Student: What surface does this nanobody cover on its target, a LAGLIDADG homing endonuclease from Araneoidea?

The target is: MNEKEKRGLAELLGEMSVQDLIEIANLTTNHLAKYDVGVRSNVVINDIIENASTSSEILHRQKVLKDVLYKYLKKNGVAVKAKGRRQDYIRSCLTLWGTTDHLKIDNDENTRQTRSGRIHI

The starting nanobody is: ELQLVESGGGLVQAGGSLTVSCAASGFTFFGSAVGWSRQAPGKERELVAAILFDFTAEYADTVKGRFTISRDNAKNTLYLQMNSLKPEDTAMYYCAKLRSIVSGRADYWGQGTQVTVSG

Modelled complex:
Amino acid sequence: MNEKEKRGLAELLGEMSVQDLIEIANLTTNHLAKYDVGVRSNVVINDIIENASTSSEILHRQKVLKDVLYKYLKKNGVAVKAKGRRQDYIRSCLTLWGTTDHLKIDNDENTRQTRSGRIHI
Amino acid sequence: ELQLVESGGGLVQAGGSLTVSCAASGFTFFGSAVGWSRQAPGKERELVAAILFDFTAEYADTVKGRFTISRDNAKNTLYLQMNSLKPEDTAMYYCAKLRSIVSGRADYWGQGTQVTVSG
């Protein structure tokens, strides 16, 4: 990840509960660490950032909700529709960070169901 | 290629102070999680201090209040200021590029610098 991605992703993840961050960290790190009750969010976010292959991988996690993405984009002065699609918000974040969607195919269940077919990436 | 080179180790009397340094090359030091681990003879390596991606410092309870981690981005150098040293602080001190703060897992280690606390 580039520097804009790391900083932007960290700010976005900082809006989330530590419990949701732990779920993301466990998936991203393949359970490398055991997170105790009371762990600080910045420690968990650090482990996510150091182990993620791309920022788009993290943005596509189920716990990264549409309202988190919208709030982050508004806070950073990005013009976004209040009733926009989650995928459009993800793309807006990636554009702000100077990167692209690196989504690995077929792990996104919502995308898989869109046209009775699979997304080709 | 990533390189981490520690220096500044030595012999110091109990209650004394010492600064160890780590020169890093081959990666962007800014925005990486980096830290210091130590290994005493017959003991497991332990993470004693780290700087996270957001520049906050984390310390092991055994060194908190006595050790201070810092960095100089212009020199791409990491420091560990060790005060109120105890014989129990005697160890090989390693600079590390960290993968996880909680697990202490690192991607790279330096060769280490020996710190010996007498008395």
């Amino acid at each position: 990840m580039n520097e804009k991605e790391k900083r932007g992703l960290a700010e976005l993840l900082g809006e989330m509960s530590v419990q949701d961050l732990i779920e993301i960290a466990n998936l991203t790190t393949n359970h490398l660490a055991k997170y105790d009750v009371g762990v600080r969010s910045n420690v968990v976010i650090n482990d996510i950032i150091e182990n993620a292959s791309t920022s788009s991988e993290i943005l596509h996690r189920q716990k990264v909700l549409k309202d988190v993405l919208y709030k982050y984009l508004k806070k950073n002065g990005v013009a976004v529709k209040a009733k926009g699609r989650r995928q459009d918000y993800i793309r807006s974040c990636l554009t702000l960070w100077g990167t692209t969607d690196h989504l690995k195919i077929d792990n996104d269940e919502n995308t898989r169901q869109t046209r009775s077919g699979r997304i080709h990436i | 290629e990533l390189q981490l080179v520690e220096s500044g180790g030595g012999l110091v009397q109990a209650g004394g102070s010492l600064t160890v340094s780590c020169a890093a090359s081959g990666f962007t030091f800014f925005g990486s999680a980096v830290g210091w681990s130590r290994q005493a003879p017959g003991k497991e390596r332990e993470l004693v201090a780290a700087i996270l991606f957001d520049f906050t410092a984390e310390y092991a309870d055994t060194v908190k209040g006595r050790f201070t981690i810092s960095r100089d981005n212009a020199k791409n150098t990491l420091y560990l200021q060790m005060n109120s040293l105890k014989p129990e602080d005697t160890a090989m001190y390693y600079c590390a590029k960290l993968r996880s703060i909680v697990s202490g897992r690192a991607d790279y280690w330096g060769q280490g610098t020996q710190v010996t606390v007498s008395g």

Tutor: Mainly the target helix spanning Asn42 to Asn51, along with loop residues between Leu32 and Arg40 and part of a helix near the N-terminus. All structures and binding changes here are computed predictions, not measurements. Numbering runs sequentially along each chain, with no antibody scheme.

Student: The first mutation is Gly31 to Lys in CDR1, where glycine only grazes target Glu3, Lys6 and Glu50. Does it bring stronger predicted binding than the start?

Tutor: No, predicted binding weakens greatly, so the start remains our working design. The mutant has no reliable placement on the target. Perhaps a long side chain cannot fit here.

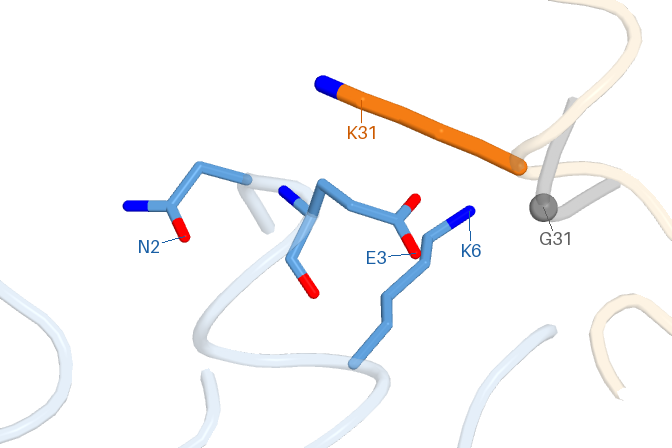
Gly31 to Lys, with the old residue gray, the new one orange, and target Asn2, Glu3 and Lys6 blue. Only one of the repeated predictions is pictured each time, with dashes for its possible hydrogen bonds; only those that persist from model to model count as bonds in the text.

Student: In CDR3, Val102 rests against target Ala33 and Tyr35. If Val102 to Ala were built, would it be expected to beat the working design?

Tutor: Most likely, yes, and it becomes the working design. Alanine keeps the Tyr35 contact and gains a backbone hydrogen bond to target Asp47. Its smaller size probably lets the loop settle closer.

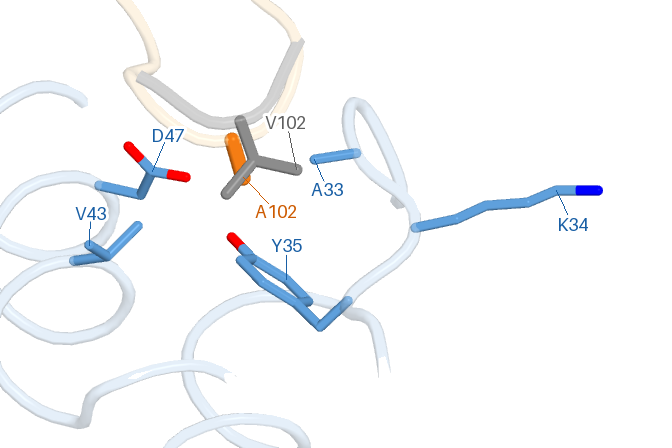
Val102 to Ala, beside target Ala33, Tyr35 and Asp47.

Student: Ala102 to Arg replaces that alanine, which touches target Tyr35 and Asp47. Is this mutant predicted to bind worse?

Tutor: Yes, far worse, so alanine stays. No dependable bound arrangement emerges, which suggests arginine is too bulky for the spot.

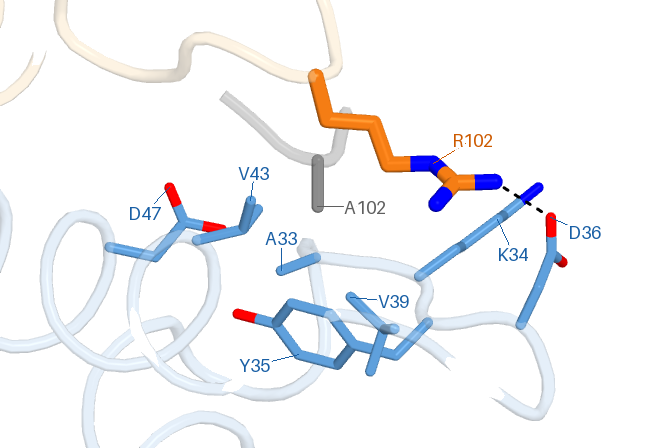
Ala102 to Arg, near target Tyr35, Asp36 and Asp47.

Student: Ile101 in CDR3 touches target Val43 and Asn46, and its backbone bonds to Asp47. Does Ile101 to Leu strengthen modelled binding?

Tutor: No, it weakens. Leucine keeps Asn46 and the backbone bond but loses Val43, although binder Phe30 gains contact with target Glu3. Moving the side chain's branch point probably spoils the fit against the helix.

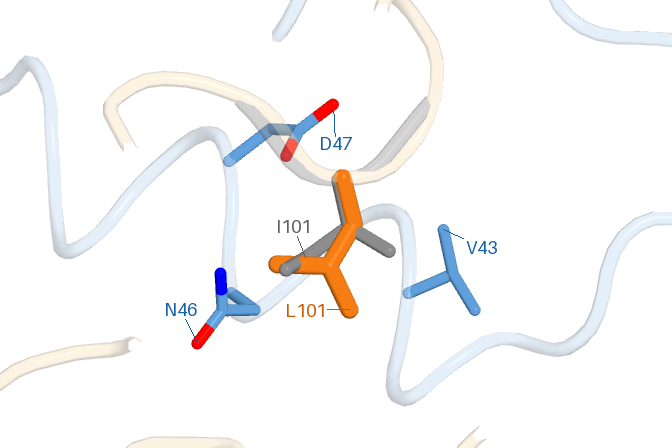
Ile101 to Leu, with target Val43, Asn46 and Asp47.

Student: The binder's own Ala33, in CDR1, lies against target Glu50. Would an Ala33 to Ser mutant be expected to outdo the working design?

Tutor: Most likely, yes, and the mutation is carried forward. Serine keeps that contact, hydrogen-bonds to target Asn46 and Glu50, and also makes a backbone bond to Glu50. Its hydroxyl seems to satisfy polar neighbours while adding little bulk.

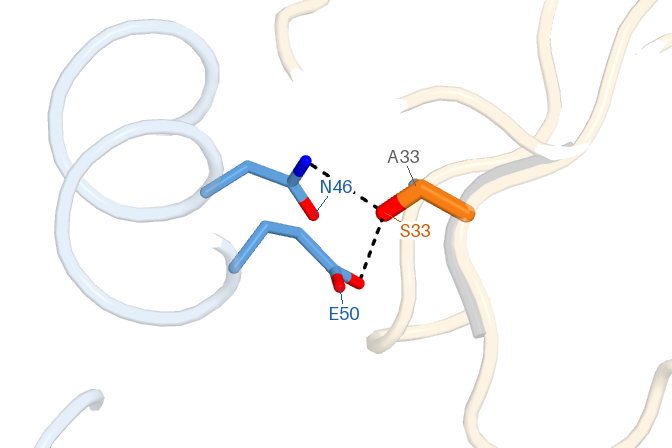
Binder Ala33 to Ser, with target Asn46 and Glu50.

Student: Ser100 in CDR3 touches target Leu32 and hydrogen-bonds to Asp47. Is Ser100 to Val a worse binder in the predictions?

Tutor: Yes, worse. Valine meets target Ala33 and Asp47 but has no hydroxyl for the bond, and binder Arg99, Ile101 and Ser103 each lose a contact. The serine probably helps position the whole loop.

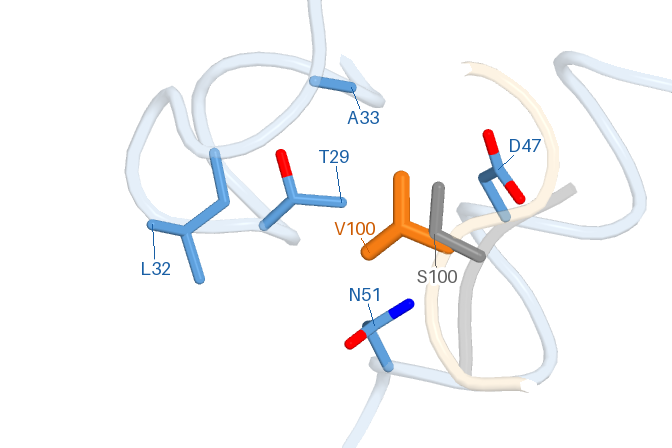
Ser100 to Val, among target Leu32, Ala33 and Asp47.

Student: Leu98 in CDR3 hardly reaches target Glu50. Does Leu98 to Lys give stronger predicted binding?

Tutor: No, it falls sharply, and the complex cannot be modelled with confidence. So faint a contact does not explain that; leucine may support the nanobody's own loop structure.

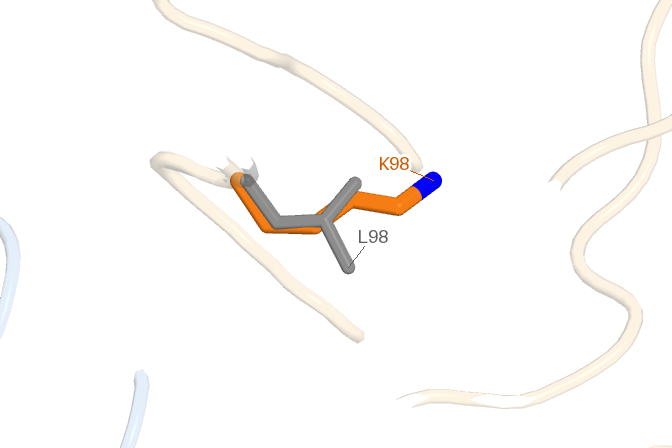
Leu98 to Lys, with no target residue near enough to show.

Student: Arg105 in CDR3 leans on target Leu32. Assuming Arg105 to Tyr were made, should we expect it to beat the working design?

Tutor: Probably not; they come out even, and arginine stays. Tyrosine also leans on Leu32, so this contact does not appear to need a charge.

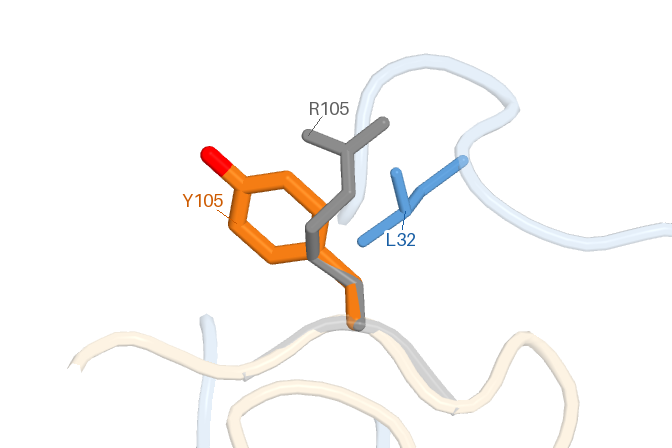
Arg105 to Tyr, beside target Leu32.

Student: Leu52 in CDR2 sits against target Asn42 and Asn46. Is Leu52 to Thr computed to bind worse?

Tutor: Yes, worse. Threonine keeps only Asn46. Binder Thr56 picks up Asn42, but binder Phe53 loses its hold on Asn46, and Ala102 its bond to target Asp47. Leucine's larger nonpolar surface may help seat both loops.

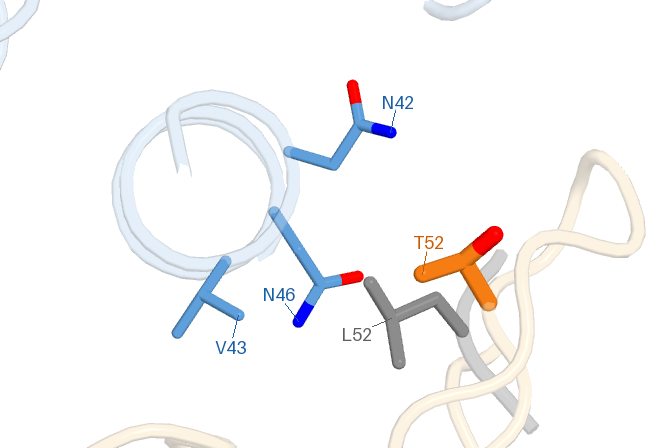
Leu52 to Thr, with target Asn42, Val43 and Asn46.

Student: Binder Gly31 now has a backbone hydrogen bond to target Lys6. Does Gly31 to Asp improve predicted binding?

Tutor: No, it weakens greatly. The bond survives, but aspartate puts negative charge near target Glu3. Repulsion may contribute, though lysine fails here too, suggesting that glycine's small size or backbone freedom matters.

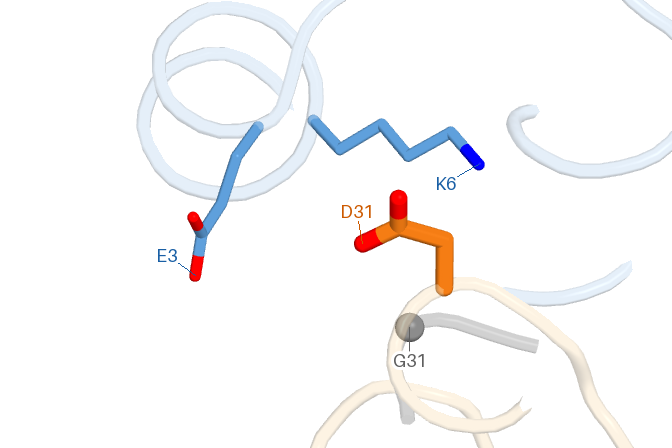
Gly31 to Asp, near target Glu3 and Lys6.

Student: Back at the binder's contact with target Leu32, would Arg105 to Ser be expected to surpass the working design?

Tutor: Probably not; they are about level, so arginine remains. Serine still touches Leu32, while binder Arg99 loses its packing against target Asn51 and binder Lys64 nears the like-charged target Arg40. Position 105 seems tolerant of very different side chains.

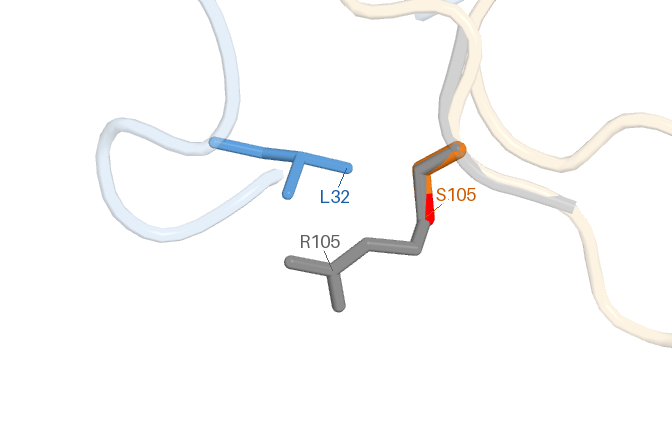
Arg105 to Ser, beside target Leu32.

Student: Binder Ala102 still touches target Tyr35 and bonds through its backbone to Asp47. Is Ala102 to Asn predicted to be worse?

Tutor: Yes, much worse. Asparagine keeps Tyr35 and bonds to the backbone of target Lys34, but the Asp47 bond goes, and binder Arg99, Ser100 and Ser103 all leave target Leu32. The larger residue probably displaces the loop, costing more than its new bond returns.

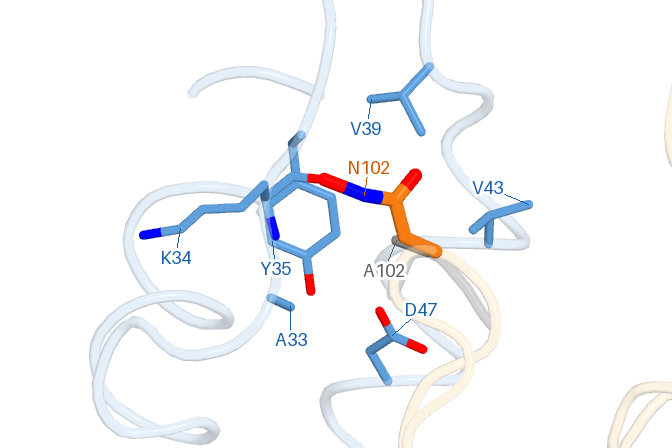
Ala102 to Asn, with target Lys34, Tyr35 and Asp47.

Student: Arg99 in CDR3 contacts target Leu32 and Asn51, with a backbone bond to the latter. Does Arg99 to Lys tighten modelled binding?

Tutor: No, it weakens. Lysine retains those contacts and even adds a hydrogen bond to Asn51, so the contacts leave the loss unexplained.

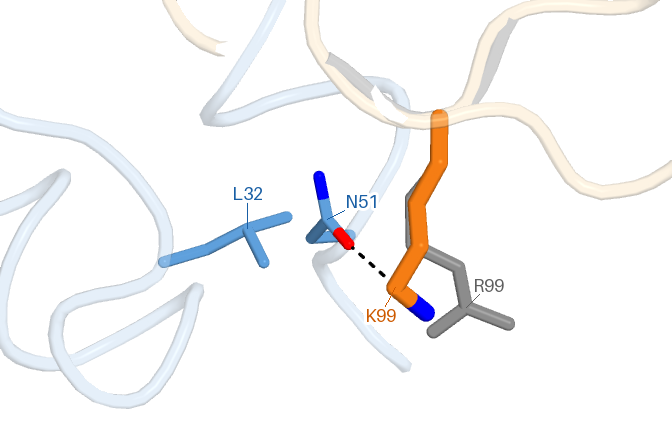
Arg99 to Lys, with target Leu32 and Asn51.

Student: With Ser33 in the binder, Ile101 still meets target Val43, Asn46 and Asp47. Would Ile101 to Leu be expected to win in this background?

Tutor: Probably not; it falls far short. Leucine keeps Val43 and the backbone bond to Asp47 but loses Asn46, and binder Ser100 and Ser103 slip off target Leu32. In both backgrounds, leucine seems unable to span the pair that isoleucine covers.

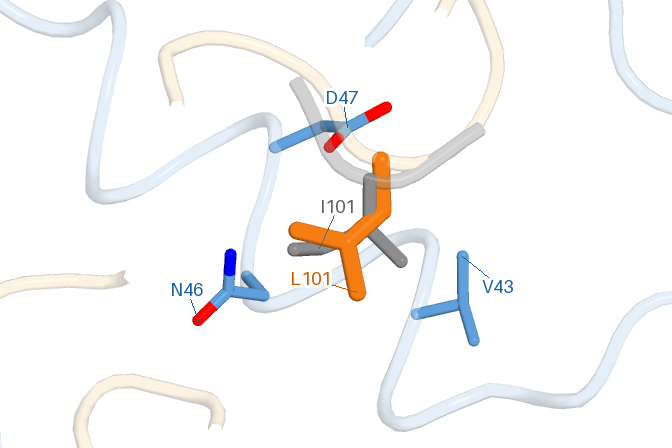
Ile101 to Leu, alongside target Val43, Asn46 and Asp47.

Student: Glu58 in CDR2 forms a salt bridge with target Arg40, hydrogen-bonds to Asn42 and touches Val43. Is Glu58 to Pro worse for predicted binding?

Tutor: Yes, far worse. Proline makes no lasting target contact, and binder Lys64 ends up near Arg40, positive beside positive. Losing the charge pair is a likely cause, though proline may also distort the backbone.

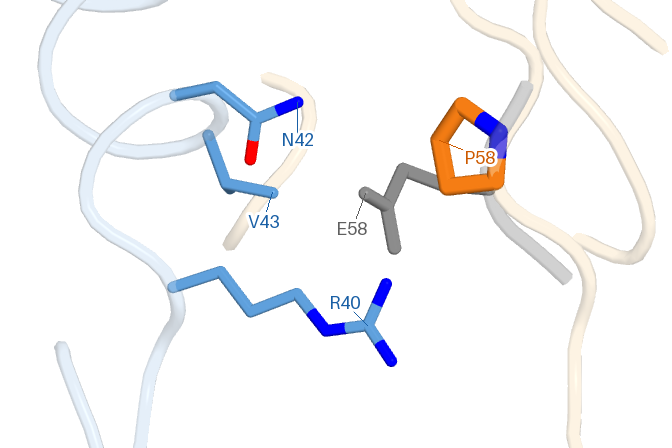
Glu58 to Pro, near target Arg40, Asn42 and Val43.

Student: Ile101 to Val shortens the binder residue lying across target Val43 and Asn46. Does it bring stronger computed binding?

Tutor: No, it roughly matches the working design, which keeps isoleucine. Valine holds Val43 and the backbone bond to target Asp47 but loses Asn46, so that loss alone cannot explain leucine's result. Branching at the beta carbon, shared by valine and isoleucine, may matter more.

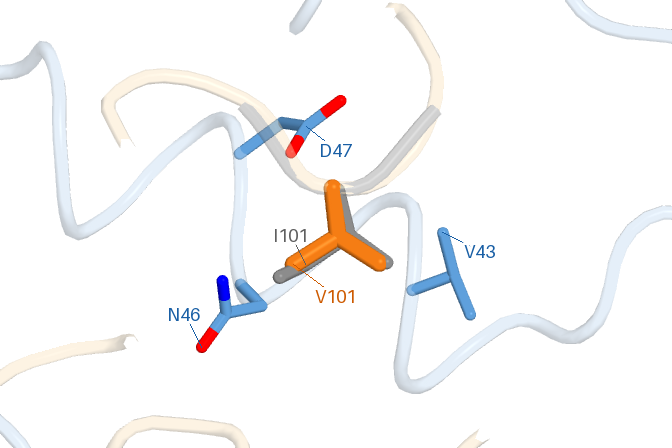
Ile101 to Val, with target Val43, Asn46 and Asp47.

Student: Phe53 in CDR2 contacts target Lys6, Ala10, Asn46 and Ile49, with a backbone bond to Asn46. If built, would Phe53 to Leu be expected to beat the working design?

Tutor: Most likely, yes, and it is kept. Leucine gives up Lys6 and Ala10, retains the rest and reaches target Glu50. Binder Leu52 also gains target Val43, and binder Arg99 a hydrogen bond to target Asn51. A smaller hydrophobic group may let the nanobody sit more snugly along the main helix.

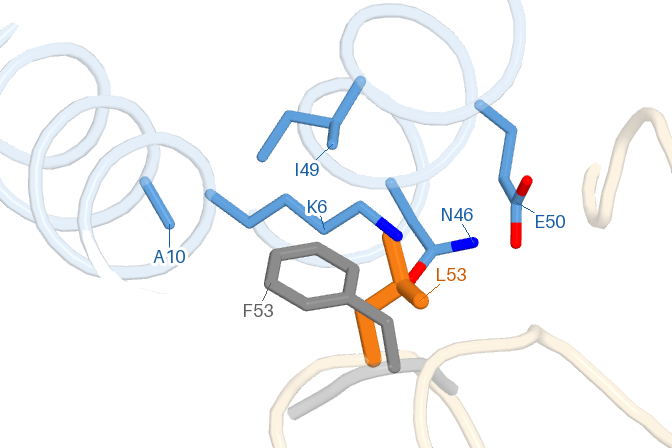
Phe53 to Leu, among target Lys6, Ala10, Asn46, Ile49 and Glu50.

Student: Asp54 in CDR2 just brushes target Asn42. Is Asp54 to Glu predicted to bind worse?

Tutor: Yes, far worse. Glutamate only skims target Arg7. Binder Phe30 gains target Glu3, but Leu53 loses packing against target Asn46, and Glu58 and Ala102 lose their bonds to target Asn42 and Asp47, respectively. The shorter aspartate may maintain a loop shape that those contacts depend on.

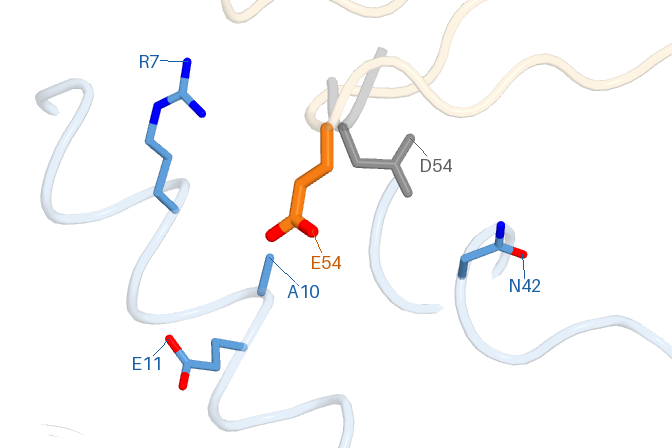
Asp54 to Glu, near target Arg7, Ala10, Glu11 and Asn42.

Student: Which design comes out best overall?

Tutor: The one combining Val102 to Ala, Ala33 to Ser and Phe53 to Leu. It is predicted to bind far better than the start, with a confidently modelled interface.

Its sequence is: ELQLVESGGGLVQAGGSLTVSCAASGFTFFGSSVGWSRQAPGKERELVAAILLDFTAEYADTVKGRFTISRDNAKNTLYLQMNSLKPEDTAMYYCAKLRSIASGRADYWGQGTQVTVSG

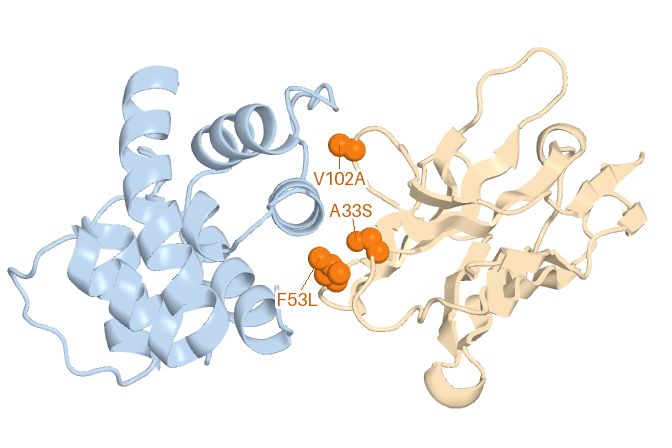
The final complex, with the target pale blue, the binder pale orange and the side chains changed from the start as orange spheres.

Student: So what does this target want from a binder?

Tutor: The predictions favor a close fit along its main helix. Medium-sized hydrophobic residues, binder Leu52, Leu53 and a beta-branched Ile101 or Val101, cover the stretch from target Asn42 to Glu50. Small hydroxyl side chains supply hydrogen bonds, from binder Ser33 to target Asn46 and Glu50, and from binder Ser100 to target Asp47. At either end, binder Glu58 pairs with target Arg40, and binder Arg99 holds target Leu32 and Asn51.

On the binder, they also favor keeping Gly31 and Ala102 small, while position 105 allows variety. They argue against charged replacements for Gly31 or Leu98, extra bulk at 102 and proline at 58. Even mild-looking swaps, to leucine at 101, lysine at 99 or glutamate at 54, are predicted to weaken binding.